# Editing a nanobody against an acylphosphatase

The surface this nanobody covers is a stretch of helix, with an adjoining loop and nearby strands, on an acylphosphatase from Nitrososphaeria. All structures and binding effects here are computational calls on a modelled interface, not measurements.

Target sequence: MNDLDWNKDGQIKVRVHIIVKGKVQGVYFRQNAQRVCNGYGVTGWVRNMEDGSVETILEGDKNSVEDAISWFKVGPPSAHVEKIELRYDRYSGEFQDFKINY

Starting nanobody: EVQLVESGGGLVQAGGSLRLFCAASGFTLSNYLAAWLRQAPGKRREWVALIFRYGGTLYADSVKDRFTISRDNAKNTVSLQMNSLKPEDTAIYFCARISASSPPLWGQGTQVTVSS

Computed backbone of the complex, before any changes:
């Protein structure tokens, strides 16, 4: 048994920083992001950036976070997502829910 | 070969029902977020229903309570039951596979036309 095979018995927790670019503000992006993340127990926050992009931090189990990322690539019906930029970071556990930051 | 094929489109009277099917080949569809999207003439493509890997679903407000997305893992298919159809639902409907790590995969689409 490999001692480093510890993920075999547990849930992998991840943290992802995402920048969403395109026609993504004024289209209910943040409200829909919150609904998706709450449905999967993904914690963190989402906000509008001054440059027109949407910024978000996601934390949770790897499968749930990856489902949320898949949604961020599509966005709500009124949005046109052109590009997302992802960075994985060390899981912090600092969030209790998923909030919209203004 | 990896592909999605939509079927079940057609002409239907307003108030009627139609069921669309999306068959996946070359991969296991339940390992991905699956979506139905639609594109009406002169409009941009919009998603109408999503089903997540865990089975959770989301709907666009315009179709909520009328459309139901479901997945049959044994047949490797996703379907869209469309009830109480309106002329505004007229569009080409597309099935999509969406993942965190790869570009979306799309089918060729199936036409739905709702007459008044």
């Amino acid at each position: 048994m490999n001692d480093l095979d510890w993920n075999k018995d547990g849930q992998i927790k991840v943290r992802v920083h995402i920048i969403v670019k395109g026609k993504v503000q004024g289209v209910y992006f943040r409200q829909n992001a919150q609904r998706v993340c709450n449905g999967y127990g993904v914690t963190g926050w989402v906000r509008n950036m001054e440059d027109g992009s949407v910024e978000t931090i996601l934390e949770g189990d790897k499968n749930s976070v990856e489902d949320a990322i898949s949604w961020f690539k599509v966005g709500p019906p009124s949005a046109h997502v052109e590009k997302i930029e992802l960075r994985y970071d060390r899981y912090s556990g600092e969030f209790q829910d998923f909030k919209i930051n203004y | 070969e990896v592909q999605l094929v939509e079927s079940g489109g057609g002409l239907v009277q307003a108030g009627g029902s139609l069921r669309l099917f999306c068959a996946a080949s070359g991969f296991t569809l339940s390992n991905y977020l699956a979506a139905w999207l639609r594109q009406a003439p002169g409009k941009r493509r919009e998603w109408v229903a999503l089903i997540f890997r865990y089975g959770g679903t989301l709907y666009a407000d315009s179709v909520k309570d009328r459309f139901t997305i479901s997945r049959d893992n044994a047949k490797n298919t996703v379907s869209l039951q469309m009830n109480s159809l309106k002329p505004e639902d007229t569009a080409i409907y597309f099935c999509a596979r969406i993942s965190a790590s790869s570009p979306p995969l799309w089918g060729q689409g199936t036409q739905v036309t709702v007459s008044s």

Numbering is sequential along each chain rather than by an antibody scheme. Each variant edits the template, meaning the best design so far. The first template is the starting nanobody, which has no reliably modelled position on the target.

## Variant 1

Problem: Following F52Y in CDR2, how does predicted binding compare with the template's?

Solution: It is worse. The edit adds a hydroxyl to the ring, but neither design docks convincingly, so contacts cannot explain the difference. F52 stays.

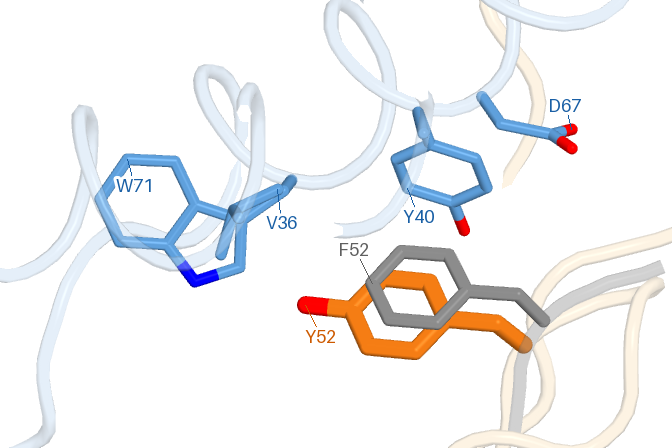
F52Y near target V36, Y40, D67 and W71, with the old side chain gray, the new one orange and target residues blue. Only one of the repeated predictions is pictured each time, with dashes for its possible hydrogen bonds; only those that persist from model to model count as bonds in the text.

## Variant 2

Problem: Would the CDR2 variant Y54N be expected to bind less well than the template?

Solution: No, better binding is predicted. The model now settles on a pose, with N54 resting against target Y40. The compact amide may fit where a bulky ring does not. Y54N enters the template.

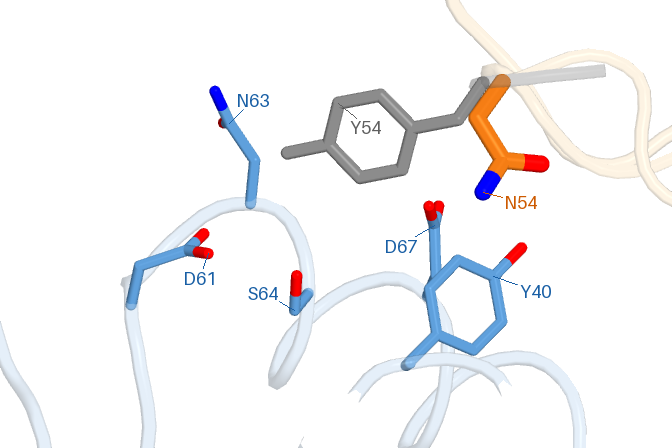
Y54N with target Y40, D61, N63, S64 and D67.

## Variant 3

Problem: Suppose F52G/N54Y were present. Would the predicted binding become poorer?

Solution: Yes, far poorer. In the template, F52 lies against target Y40 and W71, and N54 also meets Y40. Removing one side chain and enlarging the other leaves no dependable pose. Neither edit can be blamed alone, and both are dropped.

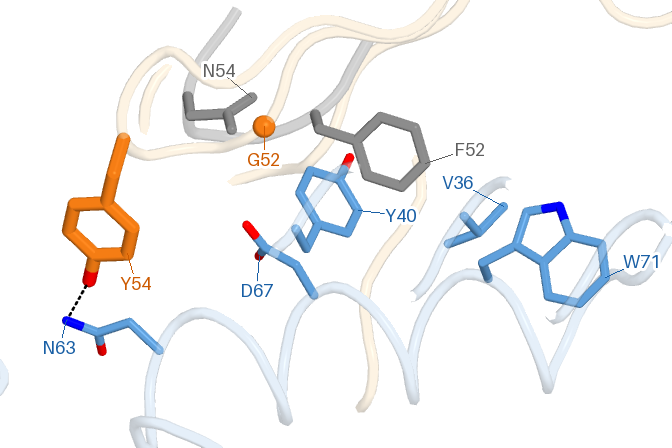
F52G/N54Y with target V36, Y40, N63, D67 and W71.

## Variant 4

Problem: Is F52I predicted to be a help, a hindrance or neither?

Solution: A large hindrance, and the docking becomes uncertain. Isoleucine is hydrophobic but branched, which suggests that target Y40 and W71 need a flat ring beside them as well as a nonpolar surface. F52 remains.

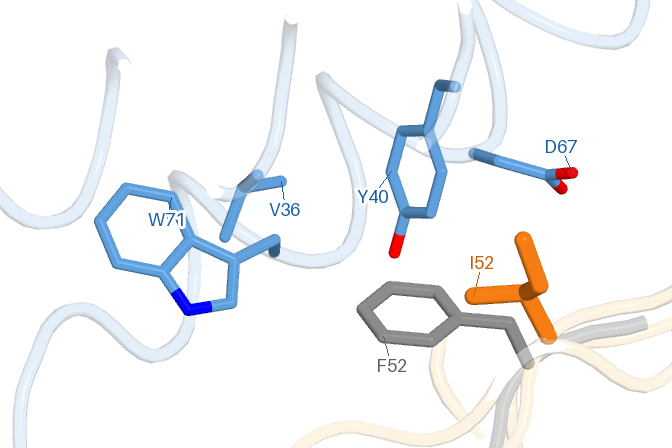
F52I with target V36, Y40, D67 and W71.

## Variant 5

Problem: Can F52Q/A100S out-bind the template in the model?

Solution: No, it falls short, with no settled pose. Besides losing the F52 ring, it makes a snug CDR3 position more polar: A100 nestles against target E66 and I69 while its backbone hydrogen-bonds to S70 and K73. The two effects cannot be separated, and neither edit is kept.

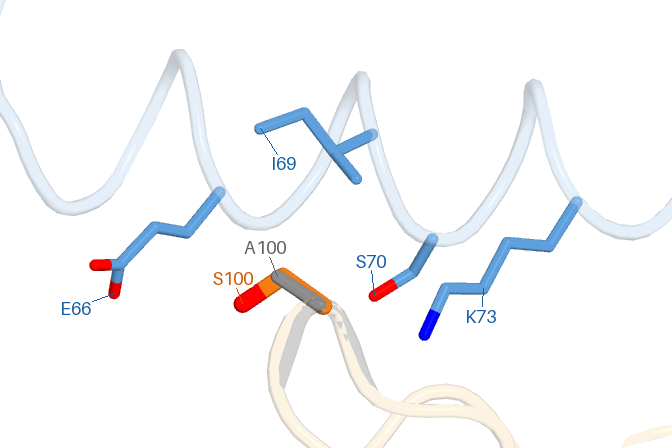
A100S with target E66, I69, S70 and K73.

## Variant 6

Problem: With R53H in CDR2, how is the nanobody expected to compare with the template?

Solution: It is expected to bind worse. R53 forms salt bridges with target E66 and D67, lies along N63 and D67, and hydrogen-bonds to the N63 backbone. Shorter and mostly neutral, histidine probably cannot do the same, and the pose becomes unreliable. R53 stays.

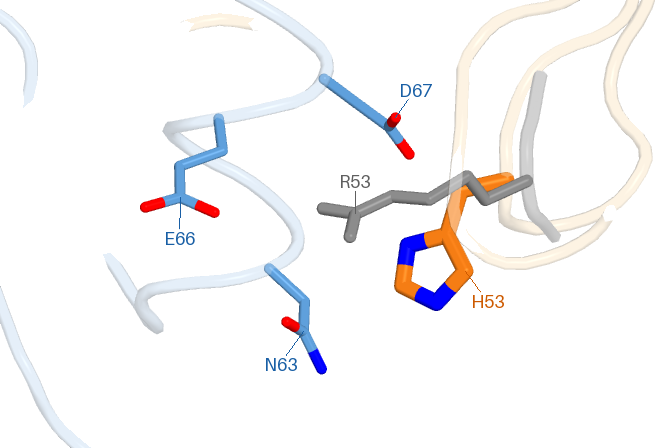
R53H with target N63, E66 and D67.

## Variant 7

Problem: Is weaker binding predicted for F52H?

Solution: Yes, it is predicted to be much weaker, and the model cannot place the nanobody reliably. Histidine offers target Y40 and W71 a ring, but a smaller, more polar one, so aromatic character alone seems insufficient. The template is unchanged.

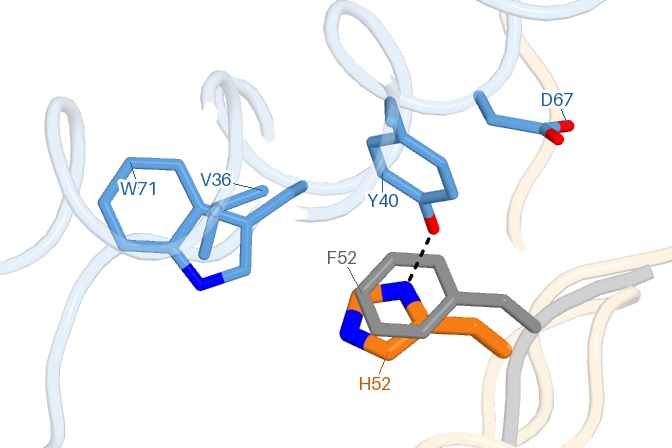
F52H with target V36, Y40, D67 and W71.

## Variant 8

Problem: Suppose N54G were present. Would the modelled binding become poorer?

Solution: Yes. Glycine removes the side chain that meets target Y40, and the docking turns uncertain. The gain from asparagine therefore seems to involve more than removing tyrosine's bulk. N54 stays.

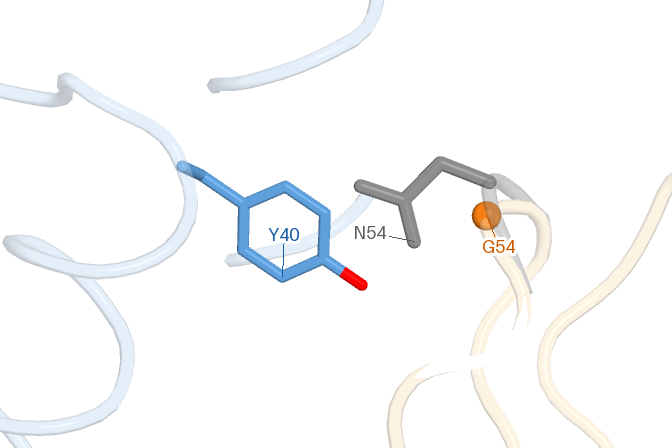
N54G with target Y40.

## Variant 9

Problem: What is the computed verdict on S99K in CDR3: help, hindrance or neither?

Solution: A major hindrance. S99 makes a backbone hydrogen bond with target K73, whereas the variant has no trustworthy pose. A long, positive side chain may crowd the loop or repel that lysine. The edit is discarded.

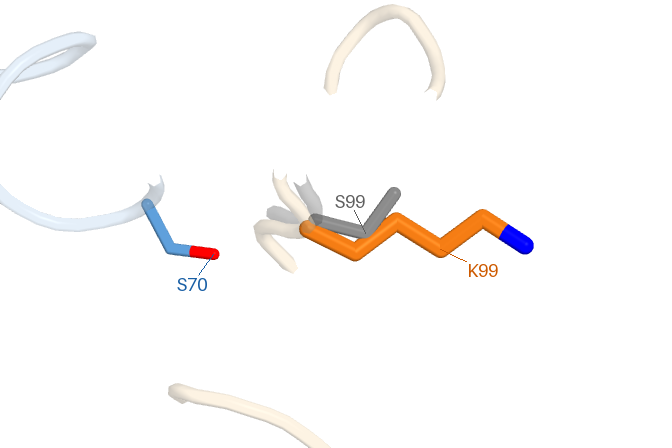
S99K with target S70.

## Variant 10

Problem: Can the CDR3 variant S101E out-bind the template in the prediction?

Solution: No, it roughly ties. S101 only grazes target K73, while E101 puts a negative charge near the negative target E66. That unpromising pairing costs little, perhaps because the position is peripheral. S101 stays.

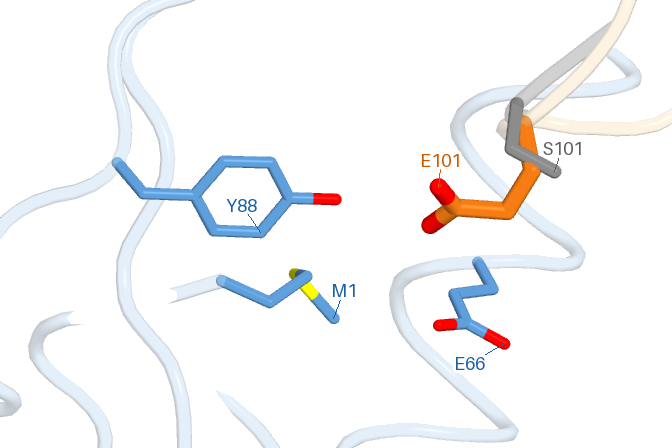
S101E with target M1, E66 and Y88.

## Variant 11

Problem: Following R53N, how does predicted binding compare with the template's?

Solution: It is far worse, with no convincing pose. Asparagine can hydrogen-bond but cannot form salt bridges with target E66 and D67. As with histidine, arginine's reach and charge are probably what is missing. R53 remains.

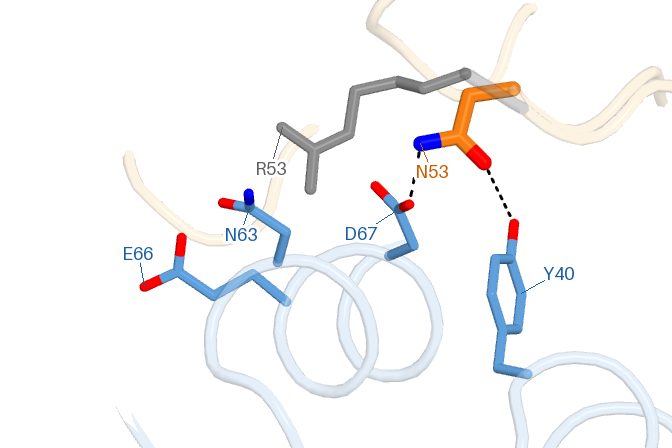
R53N with target Y40, N63, E66 and D67.

## Variant 12

Problem: Would F52T be expected to bind less well than the template?

Solution: Yes, far weaker binding is predicted, and the pose is again unresolved. Small, polar threonine is unlikely to cover target Y40 and W71 as phenylalanine does. F52 is retained.

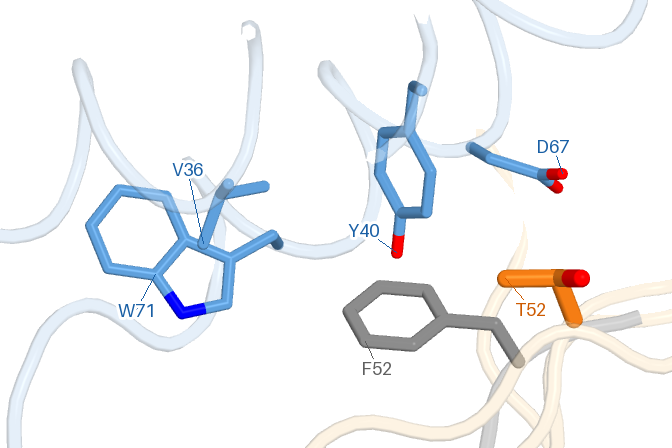
F52T with target V36, Y40, D67 and W71.

## Variant 13

Problem: Suppose G56T were present in CDR2. Would this make a poorer binder in the model?

Solution: No, a better one. Neither residue touches the target consistently, and binder R53 even loses its packing against target D67, so contacts do not explain the gain. Threonine might stiffen the loop. G56T is carried forward.

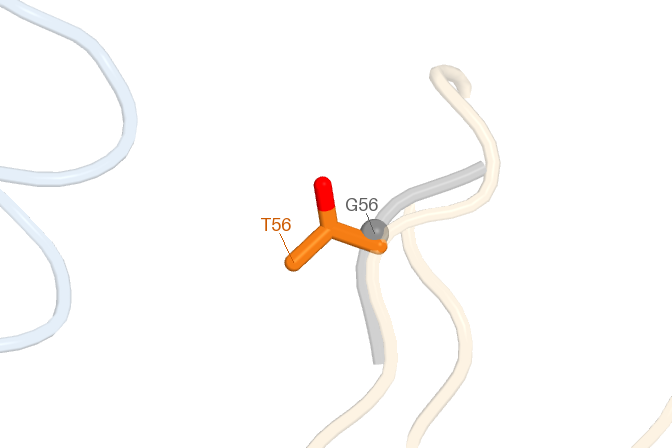
G56T, with no target residue close enough to be drawn.

## Variant 14

Problem: Is L33M in CDR1 expected to help binding, hinder it or do neither?

Solution: It is expected to help greatly. Leucine and methionine both press against target S70, so no new partner accounts for the gain. The flexible, unbranched methionine may simply fit the helix surface better. L33M joins the template.

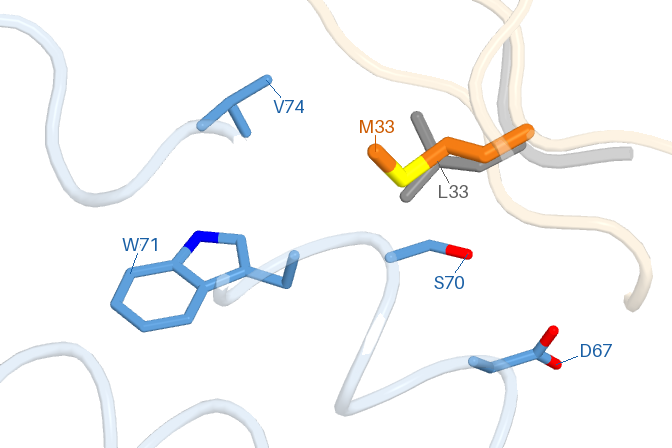
L33M with target D67, S70, W71 and V74.

## Variant 15

Problem: Can M33N/L50M out-bind the template in the model?

Solution: No, it falls far short and loses its defined pose. The template's M33 rests on target S70, and L50 in CDR2 brushes W71 and V74. A short amide may replace methionine poorly, but L50M could also contribute. Both edits are dropped.

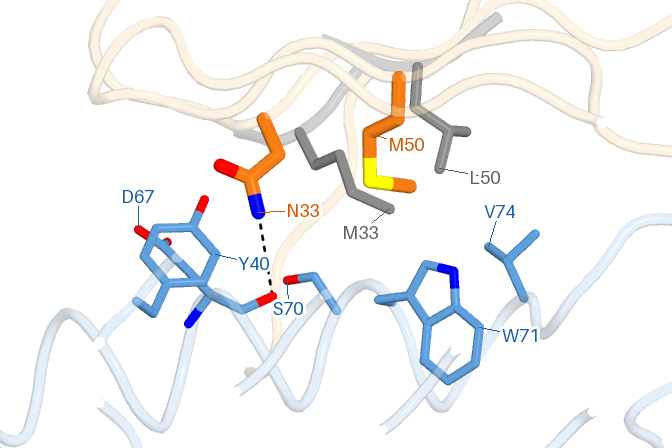
M33N/L50M with target Y40, D67, S70, W71 and V74.

## Variant 16

Problem: Following N54R, how does computed binding compare with the template's?

Solution: It is better. Arginine keeps asparagine's contact with target Y40 and extends to W6, forms salt bridges with D61 and D67, and hydrogen-bonds to S64. Its reach into this polar patch plausibly explains the gain. N54R is adopted.

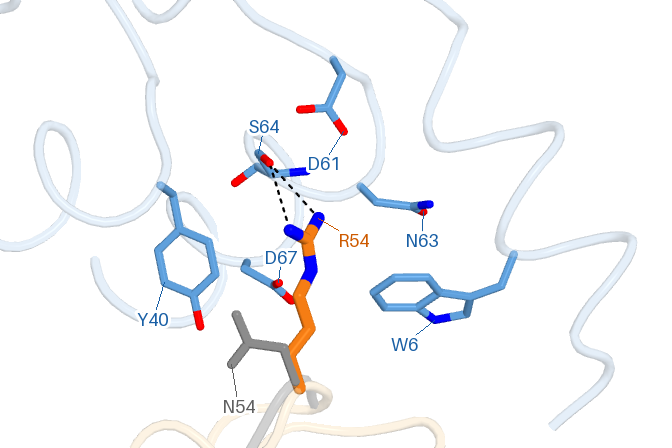
N54R with target W6, Y40, D61, N63, S64 and D67.

## Variant 17

Problem: Is R54Y predicted to bind less well than the template?

Solution: Yes, much less well. Tyrosine lies against target N63 and hydrogen-bonds to it, but gives up all of arginine's contacts, including both salt bridges and the packing on Y40. The rigid ring seems a poor fit here. R54 stays.

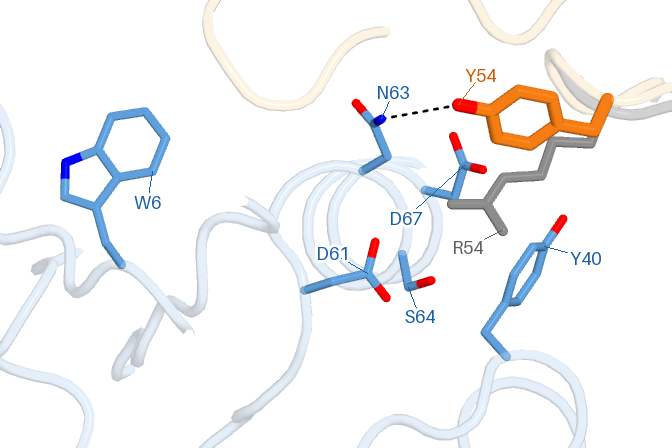
R54Y with target W6, Y40, D61, N63, S64 and D67.

## Variant 18

Problem: Suppose R54D/P104I were present. Would the predicted binding become poorer?

Solution: No, it improves. D54 gives up arginine's links to target W6, D61, S64 and D67, but still packs against Y40 and now hydrogen-bonds to it. In CDR3, P104 has no lasting target contact, whereas I104 lightly touches K73 and V74. Either edit could supply the gain, and both are kept.

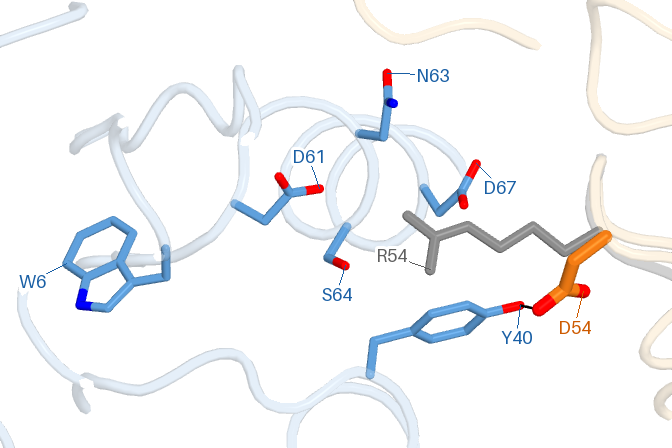
R54D with target W6, Y40, D61, N63, S64 and D67.

## The final design

Variant 18 is the best overall, carrying L33M/Y54D/G56T/P104I relative to the start. It is predicted to bind far better than the starting nanobody, with a confidently modelled interface.

Final nanobody: EVQLVESGGGLVQAGGSLRLFCAASGFTLSNYMAAWLRQAPGKRREWVALIFRDGTTLYADSVKDRFTISRDNAKNTVSLQMNSLKPEDTAIYFCARISASSPILWGQGTQVTVSS

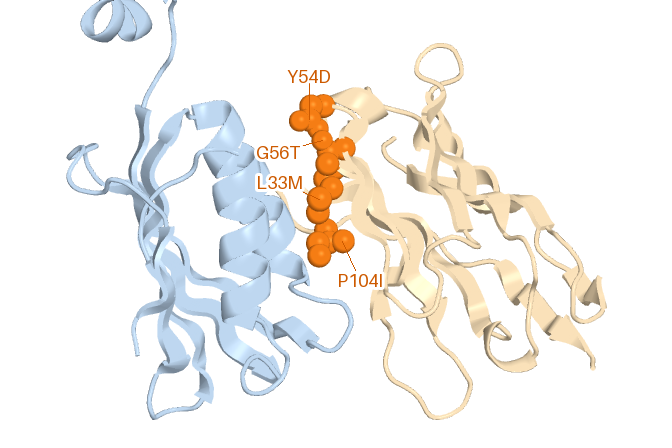
The final complex, with the target pale blue, the binder pale orange and side chains that differ from the start as orange spheres.

## What this target wants

The predictions favor phenylalanine at binder position 52, against target Y40, D67 and W71, and arginine at 53, paired with target E66 and D67. Every variant replacing either fares worse. At 33 they favor methionine against target S70.

At binder position 54, the favored designs place a polar, non-aromatic side chain against target Y40. Asparagine and arginine each bring a predicted gain, as does aspartate when accompanied by I104, so no particular charge appears essential. Threonine is favored at 56 without a steady contact.

In CDR3, the backbones of S99, A100 and S102 hydrogen-bond to target K73, while I98 and A100 pack along the helix. The framework contributes too, though no edit tests it: W47 covers target V74, P76 and P77, A60 meets P77, and R44 meets H80.

The predictions argue against smaller or more polar residues at binder position 52, short neutral ones at 53, glycine or tyrosine at 54, and lysine at 99.